Student: The target is fluoroacetyl-CoA thioesterase from Actinomycetes: MKVQPGLSAEFRVEVGATDTAVAVGSGDVAVLATPRVVALAEHATVLALRGRLSSAQTSVGIEVSVRHRRPSPPGTVLTVAARLAEVDGPRLAFRVVVHDGDLPVADGTIRRTIVDRASFLARAGER

The starting design is an antibody Fv: VH: QVQLVQSGAEVKKPGASVKVSCKAFGYTFTDYLIHWVRQAPGQGLEWVGWINPDNDNTNYAQKFQGRVTMTRDTSISTAYMELSRLRSDDTAVYYCARGDVDSYIIDIWGQGTMVTVSS VL: DIQMTQSPSSVSASVGDRVTIACRASESVFTELNWYQQRPGKAPQLLIYAASNLQSGVPSRFSGSGSGTDFTLTINSLQPEDFATYYCQQSWSTQLTFGGGTKLEIK

A model of the two together, with the target as the first chain:
């Protein structure tokens, strides 16, 4: 299978109490934490690549630029989507969006790189 | 100032090819996509494709696949669109336009190049 | 490809009027919807990006709204320079598509 611009994924998720800024330690209010928004957007990029890499390959996140525009209290149902916008060798750029119905919650760019799984893990162990 | 300046009008016969140029000024040419968009007389806008000047990647509208070639010369900040096997319904104004690499938002347009295909 | 349908295809209006132009996508484009103005004999210019954001230098009488499949461009208090053709365009898909255009004419 080929990794090329246009790969995409979308999923829905409900904001839970464990997703809040107070719960994850990124703030003191009980609304969706910005780091959790990033994790959701990154998950969509992983889903967009599902079935497109060999078993010897994986992808790793290398850059995140996301604007979190709207607070989301627990119970909010979010739609999270990613689209592969550009491919440059092993480097991948995704456009990502997070919505509460028709209300934009976040958007931005997430970059990943395709790596050999064994080689990457070996290098991570080196000093 | 950010600006795209295109080559002059062309008159071609059916079956020929045309190559339109687009020179970029006032920004880093390799940081943005160059889109090509055409408009037949009295008609709407039709996206033809884009080129990424940084890595030479292209993405063409399916309608033009096999007839269009987009290239660039980064040493002179210039993009090119070549359309082959011309026919009369290719008569249009051809615009180049600058777009964001990730979001594809087009923000700056060239002045357009009229290409007329007639026997 | 994602088809973009604009309505109306043309509208006649007077200076000072409020005008609304609709754009519908055949499938969700989230907020990745842009609006362009094209004055007669000129290249298009970006008015609104990502559904609702005014491009720098665009007067505040222009506004955009919508998400998913249904989008609206609104011009409050129409000015003489606003008589032009308006195009919507989705940028979510790698196969970018424009709407058919809406021509705004002086009454």
């Amino acid at each position: 299978m080929k990794v090329q611009p246009g790969l995409s994924a979308e999923f829905r998720v409900e904001v839970g109490a464990t997703d809040t800024a107070v719960a994850v330690g990124s703030g003191d209010v009980a609304v969706l934490a910005t780091p959790r928004v990033v994790a959701l957007a990154e998950h969509a990029t992983v889903l967009a690549l599902r079935g497109r890499l060999s078993s010897a390959q994986t992808s790793v996140g290398i850059e995140v630029s996301v604007r979190h525009r709207r607070p989301s209290p627990p119970g909010t149902v979010l739609t999270v989507a990613a689209r592969l916008a550009e491919v440059d060798g092993p480097r991948l750029a995704f456009r990502v969006v997070v919505h509460d119905g028709d209300l934009p919650v976040a958007d931005g760019t997430i970059r990943r790189t395709i790596v050999d799984r064994a080689s990457f893990l070996a290098r991570a162990g080196e000093r | 100032q950010v600006q795209l300046v295109q080559s002059g009008a062309e008159v071609k016969k059916p079956g020929a090819s045309v190559k339109v140029s687009c020179k970029a000024f006032g920004y880093t040419f390799t940081d943005y996509l160059i889109h090509w968009v055409r408009q037949a007389p009295g008609q709407g806008l039709e996206w033809v494709g884009w080129i990424n000047p940084d890595n030479d990647n292209t993405n063409y509208a399916q309608k033009f696949q096999g007839r269009v070639t987009m290239t660039r010369d980064t040493s002179i900040s210039t993009a090119y669109m070549e359309l082959s096997r011309l026919r009369s319904d290719d008569t249009a104004v051809y615009y180049c336009a600058r777009g964001d690499v990730d979001s594809y938002i087009i923000d700056i347009w060239g002045q357009g190049t009229m290409v007329t295909v007639s026997s | 490809d994602i088809q973009m349908t604009q309505s109306p295809s043309s509208v006649s209006a007077s200076v000072g009027d409020r005008v609304t132009i609709a754009c519908r996508a055949s499938e969700s484009v989230f907020t990745e919807l842009n609006w362009y103005q094209q004055r007669p004999g000129k290249a298009p210019q970006l008015l609104i990006y990502a559904a609702s954001n005014l491009q720098s230098g665009v007067p505040s009488r222009f506004s955009g709204s919508g998400s998913g499949t249904d989008f609206t461009l609104t011009i409050n208090s129409l000015q003489p320079e606003d008589f032009a053709t308006y195009y919507c365009q989705q940028s979510w898909s790698t196969q970018l598509t424009f709407g058919g255009g809406t021509k705004l004419e002086i009454k």

How does it sit?

Tutor: All structures and binding effects here are predicted, and none is measured. H: and L: mark the binder's heavy and light chains, each numbered sequentially, while target residues have no prefix.

The Fv lies across the target's strands. CDR-H2 meets the acidic E86 and D88, CDR-H3 reaches R83, A85, R95 and R111, and aromatic side chains from the light chain cover A81 and V97.

Student: What does H:Y104->G do?

Tutor: It is expected to hurt badly. This CDR-H3 tyrosine rests against R83 and A85 and hydrogen-bonds to the A85 backbone. Glycine removes both ring and hydroxyl, probably loosens the loop, and leaves no reliable binding pose.

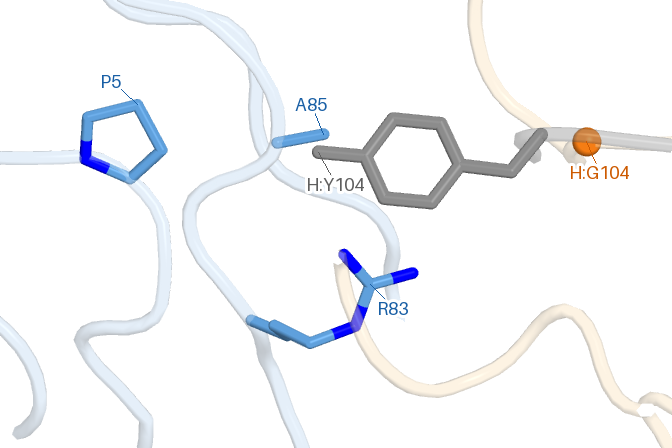
H:Y104->G near P5, R83 and A85, with the old side chain gray, the new residue orange and target residues blue. In every panel, a dashed line is a polar contact in that particular model; the text follows the consensus of the predictions, so the two can differ.

Student: And L:W92->D, in CDR-L3?

Tutor: That should also hurt greatly. Tryptophan spreads over A81, A82, R83 and V97, and its backbone hydrogen-bonds to R83. With aspartate the placement becomes uncertain, plausibly because a small, charged group covers this largely nonpolar patch poorly.

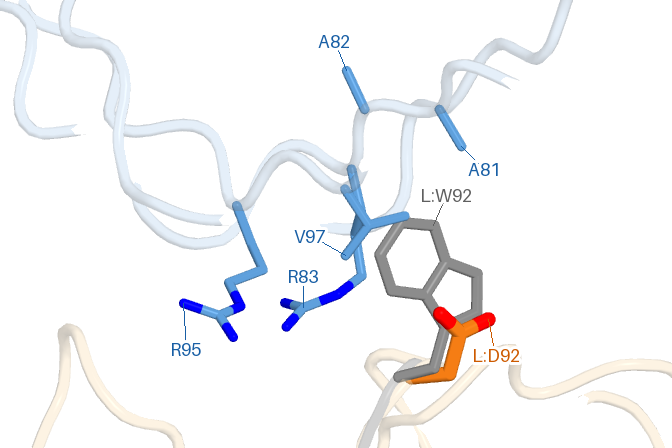
L:W92->D, overlaid on the baseline pose, near A81, R83 and V97.

Student: What about L:W92->I?

Tutor: It is expected to hurt severely too. Isoleucine is nonpolar, yet no dependable pose emerges, which suggests that the patch needs the breadth of the flat ring.

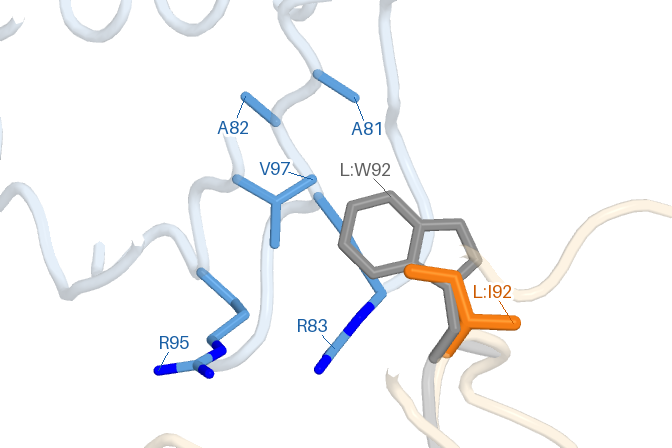
L:W92->I, overlaid on the baseline pose, near A81, R83 and V97.

Student: How does H:N52->V fare?

Tutor: It is expected to hurt, though less drastically. This CDR-H2 asparagine hydrogen-bonds to E86, which valine only grazes. H:N55 and H:N57 lose their bonds to E86 as well, and H:D102 its bond to T109, so the asparagine may organize a polar network.

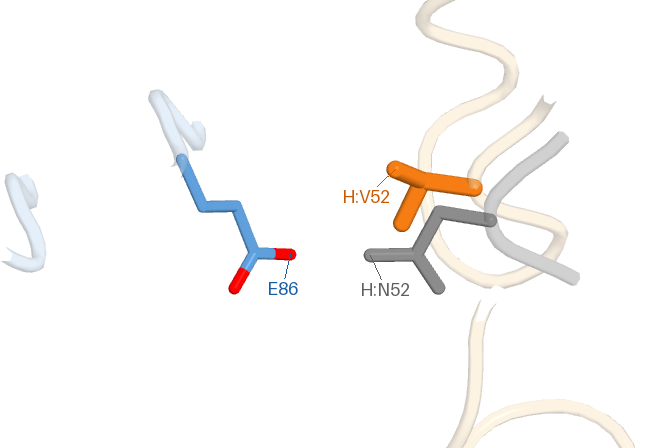
H:N52->V beside target E86.

Student: What if L:F30->D and L:S93->D come together?

Tutor: The pair is expected to hurt heavily. L:F30, in CDR-L1, contacts E10, T79, A81, V97 and H99, whereas L:S93 only brushes R83. The design cannot be placed with confidence. Losing the ring seems the likelier cause, but neither mutation appears alone.

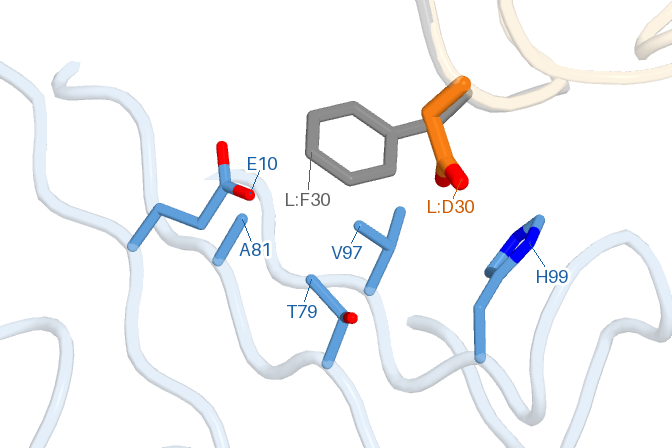
L:F30->D, overlaid on the baseline pose, near E10, V97 and H99.

Student: And H:D54->K?

Tutor: This is expected to help greatly, and it becomes the baseline. The CDR-H2 aspartate puts a negative charge close to D88, while lysine forms a salt bridge with it. Turning repulsion into attraction probably explains the gain. Elsewhere, H:W50 now meets P5, and H:S103 trades its R95 contact for a backbone hydrogen bond to R83.

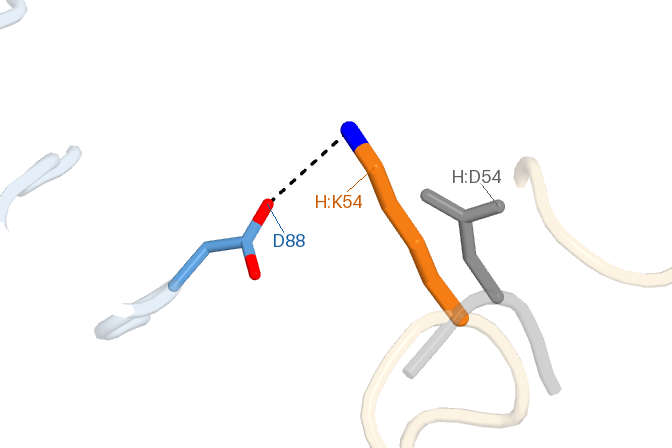
H:D54->K beside target D88.

Student: On that baseline, what does H:Y104->D do?

Tutor: Expect it to hurt badly. No clear pose remains, and aspartate presumably lacks the reach and surface that tyrosine offers R83 and A85.

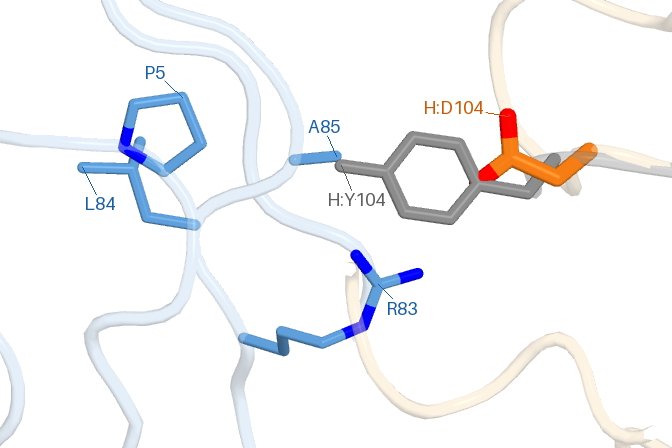
H:Y104->D near R83, L84 and A85.

Student: How about H:S103->T with L:T94->S?

Tutor: Together they are expected to help, and both join the baseline. In CDR-H3, threonine keeps the backbone bond to R83 and, with one more methyl group, leans against R95. In CDR-L3, serine largely withdraws from P5 and G6. The added packing may matter, but the credit cannot be divided.

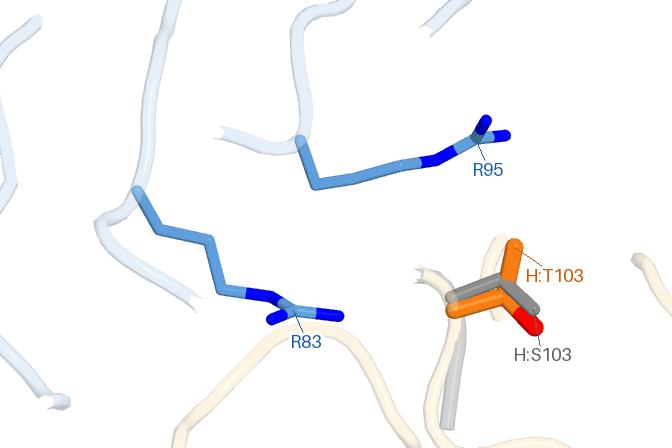
H:S103->T near R83 and R95.

Student: What about H:N55->Y with L:W92->E?

Tutor: This design is expected to hurt binding severely. It replaces an asparagine bonded to E86 and the tryptophan, which now also touches R95, and its pose is unresolved. The earlier L:W92 mutations suggest that glutamate could suffice for the damage, so the tyrosine's effect is unknown.

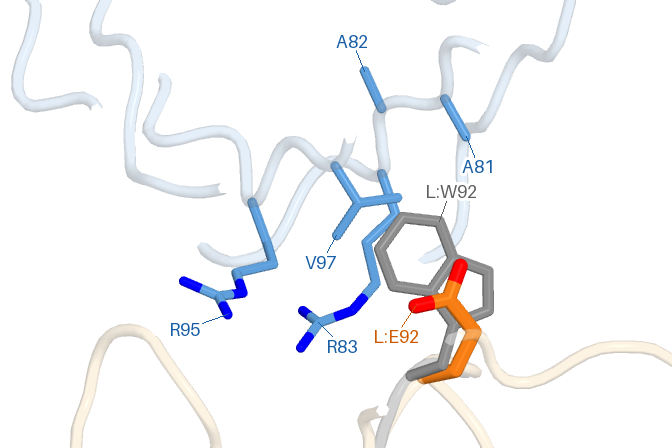
L:W92->E, overlaid on the baseline pose, near R83, R95 and V97.

Student: And H:N55->D alone?

Tutor: It should hurt a great deal. Aspartate is similar in size but cannot donate the hydrogen bond to E86, and it brings negative charge near E86 and D88. Repulsion may be why no convincing pose results.

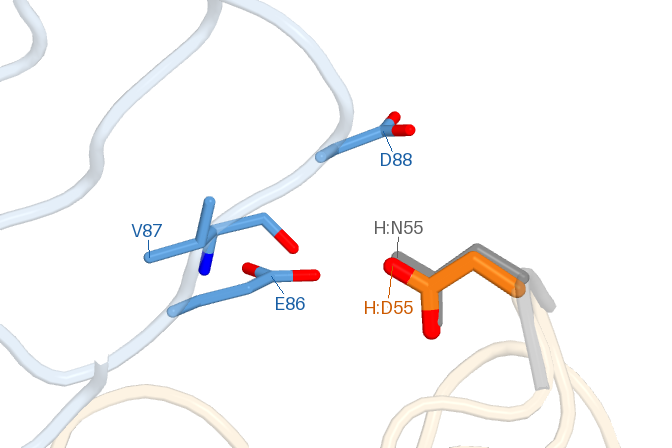
H:N55->D near E86, V87 and D88.

Student: What does L:W92->M do?

Tutor: It is expected to hurt sharply. Methionine is long and nonpolar, but the binder's position is again uncertain. A flexible chain apparently cannot replace a rigid ring spanning A81, R83 and V97.

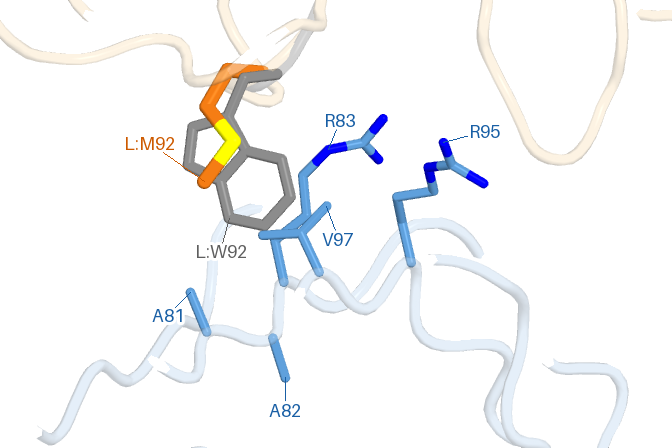
L:W92->M, overlaid on the baseline pose, near A81, R83 and V97.

Student: And H:D102->Y, in CDR-H3?

Tutor: Predicted binding is about unchanged, so the baseline stays. Aspartate hydrogen-bonds to T109 and forms a salt bridge with R111. Tyrosine instead lies against A93 and T109 and hydrogen-bonds to R111. It keeps its backbone bond to R83, though H:T103 loses its own. Gains and losses seem to cancel.

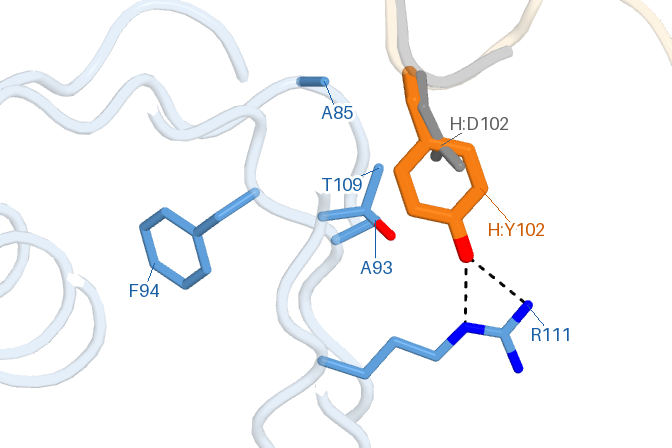
H:D102->Y near A93, T109 and R111.

Student: How does H:Y104->E fare?

Tutor: It is expected to hurt greatly. Glutamate reaches farther than aspartate, yet also gives no trustworthy pose. A charge complementary to R83 seems a poor substitute for tyrosine's packing and its bond to A85.

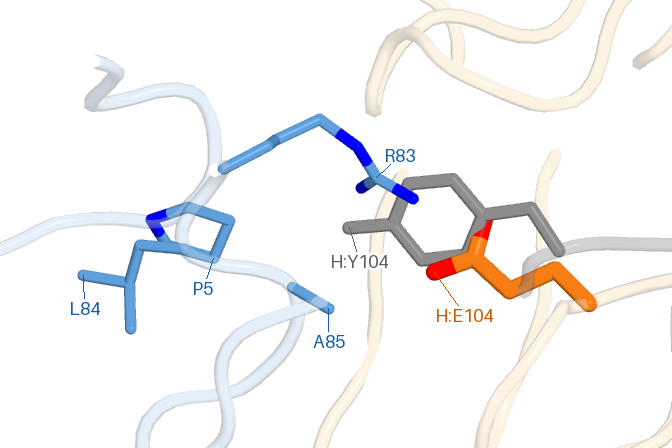
H:Y104->E near R83, L84 and A85.

Student: What about H:N52->F with H:Y104->F?

Tutor: Together they should hurt badly. H:F52 rests against E86 and H:F104 still covers R83 and A85, but the hydrogen bonds to E86 and the A85 backbone vanish. H:N55 also loses its E86 bond, and L:W92 its R95 contact. The polar groups appear important, though neither mutation can be blamed alone.

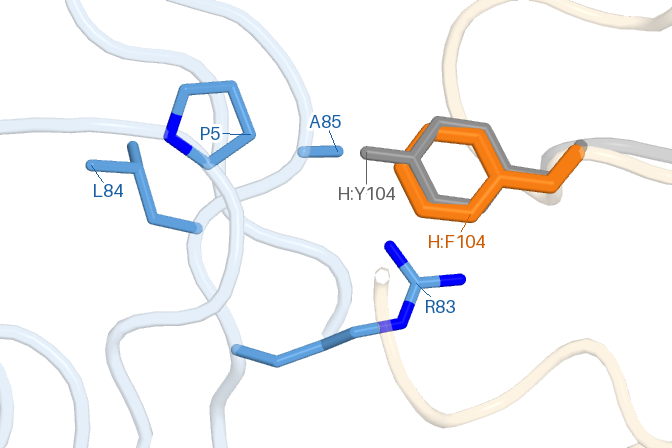
H:Y104->F near R83, L84 and A85.

Student: And H:D102->I?

Tutor: It is expected to help, and it enters the baseline. Isoleucine gives up the R111 salt bridge and T109 hydrogen bond, keeps the backbone bond to R83, and nestles against R95 and T109. H:K54 gains a salt bridge with E86, while H:N55 loses its bond to E86 and H:T103 its bond to R83. Since tyrosine only breaks even, compact nonpolar packing may suit this spot better than charge or bulk.

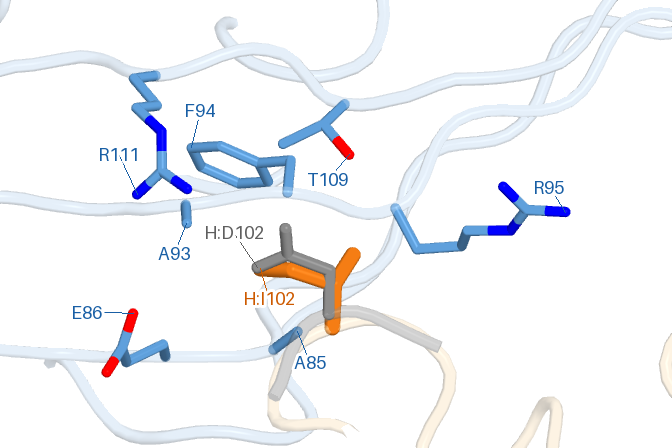
H:D102->I near R95, T109 and R111.

Student: What does H:N55->H do?

Tutor: Little difference is expected, and asparagine stays. In this baseline it hydrogen-bonds to D88 and the V87 backbone. Histidine instead lies against D88, and H:K54 loses its bridge to that residue. The contacts do not explain why these losses cost so little.

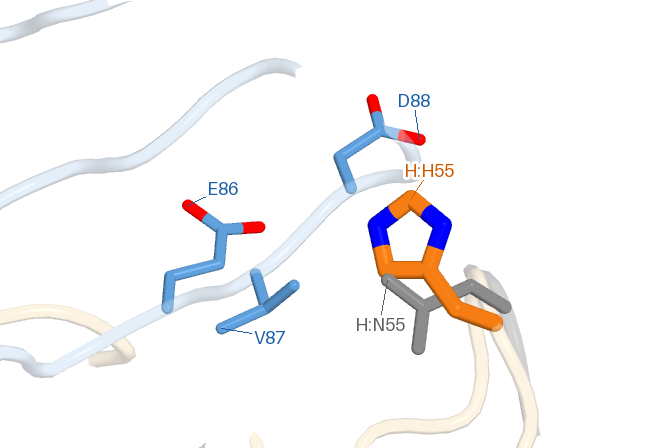
H:N55->H near E86, V87 and D88.

Student: And L:F30->Y?

Tutor: It is expected to be neutral, so phenylalanine stays. The ring still covers A81, V97 and H99, and a new hydrogen bond to E10 perhaps offsets the lost contact with T79.

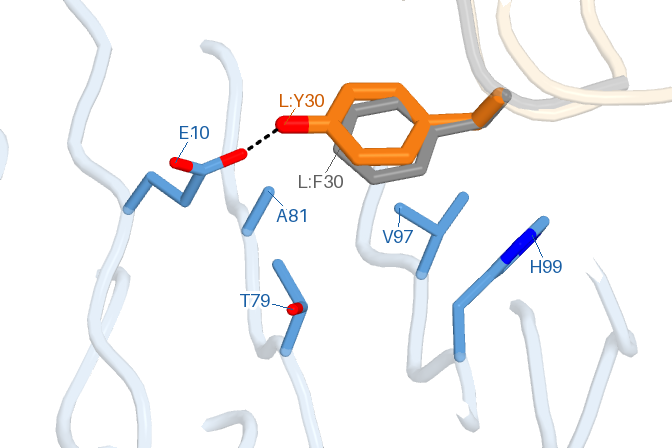
L:F30->Y near E10, T79, A81, V97 and H99.

Student: Which design ranks highest overall?

Tutor: The one carrying H:D54->K, H:D102->I, H:S103->T and L:T94->S, which is predicted to bind far better than the start, with a confidently modelled interface. Its sequence is: VH: QVQLVQSGAEVKKPGASVKVSCKAFGYTFTDYLIHWVRQAPGQGLEWVGWINPKNDNTNYAQKFQGRVTMTRDTSISTAYMELSRLRSDDTAVYYCARGDVITYIIDIWGQGTMVTVSS VL: DIQMTQSPSSVSASVGDRVTIACRASESVFTELNWYQQRPGKAPQLLIYAASNLQSGVPSRFSGSGSGTDFTLTINSLQPEDFATYYCQQSWSSQLTFGGGTKLEIK

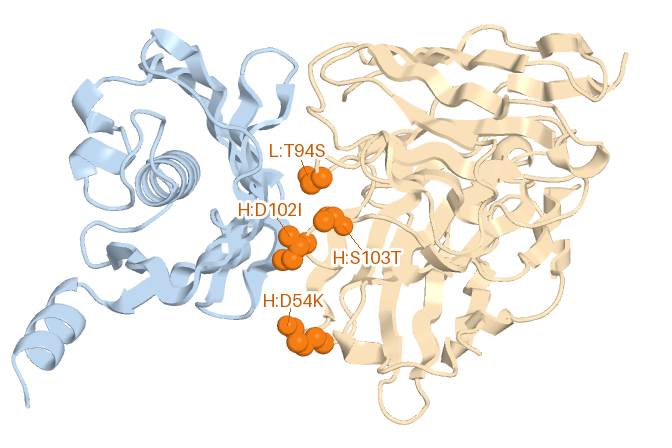
The whole final complex, with the target pale blue, the binder pale orange and side chains that differ from the start as orange spheres.

Student: What does this target want from a binder?

Tutor: The predictions favor aromatic rings across its strands: tryptophan at L:92 over A81, R83 and V97, tyrosine at H:104 against R83 and A85, and phenylalanine or tyrosine at L:30 by H99. Near the acidic E86 and D88, they favor positive charge and hydrogen-bond donors, with lysine at H:54, asparagine at H:52, and asparagine or histidine at H:55. Around R95 and T109, they favor isoleucine at H:102, along with threonine at H:103, whose benefit is seen only together with serine at L:94.

They argue against acidic residues facing E86 and D88, stripping the polar group from H:52, and trading the key rings for nonaromatic side chains, even nonpolar ones at L:92.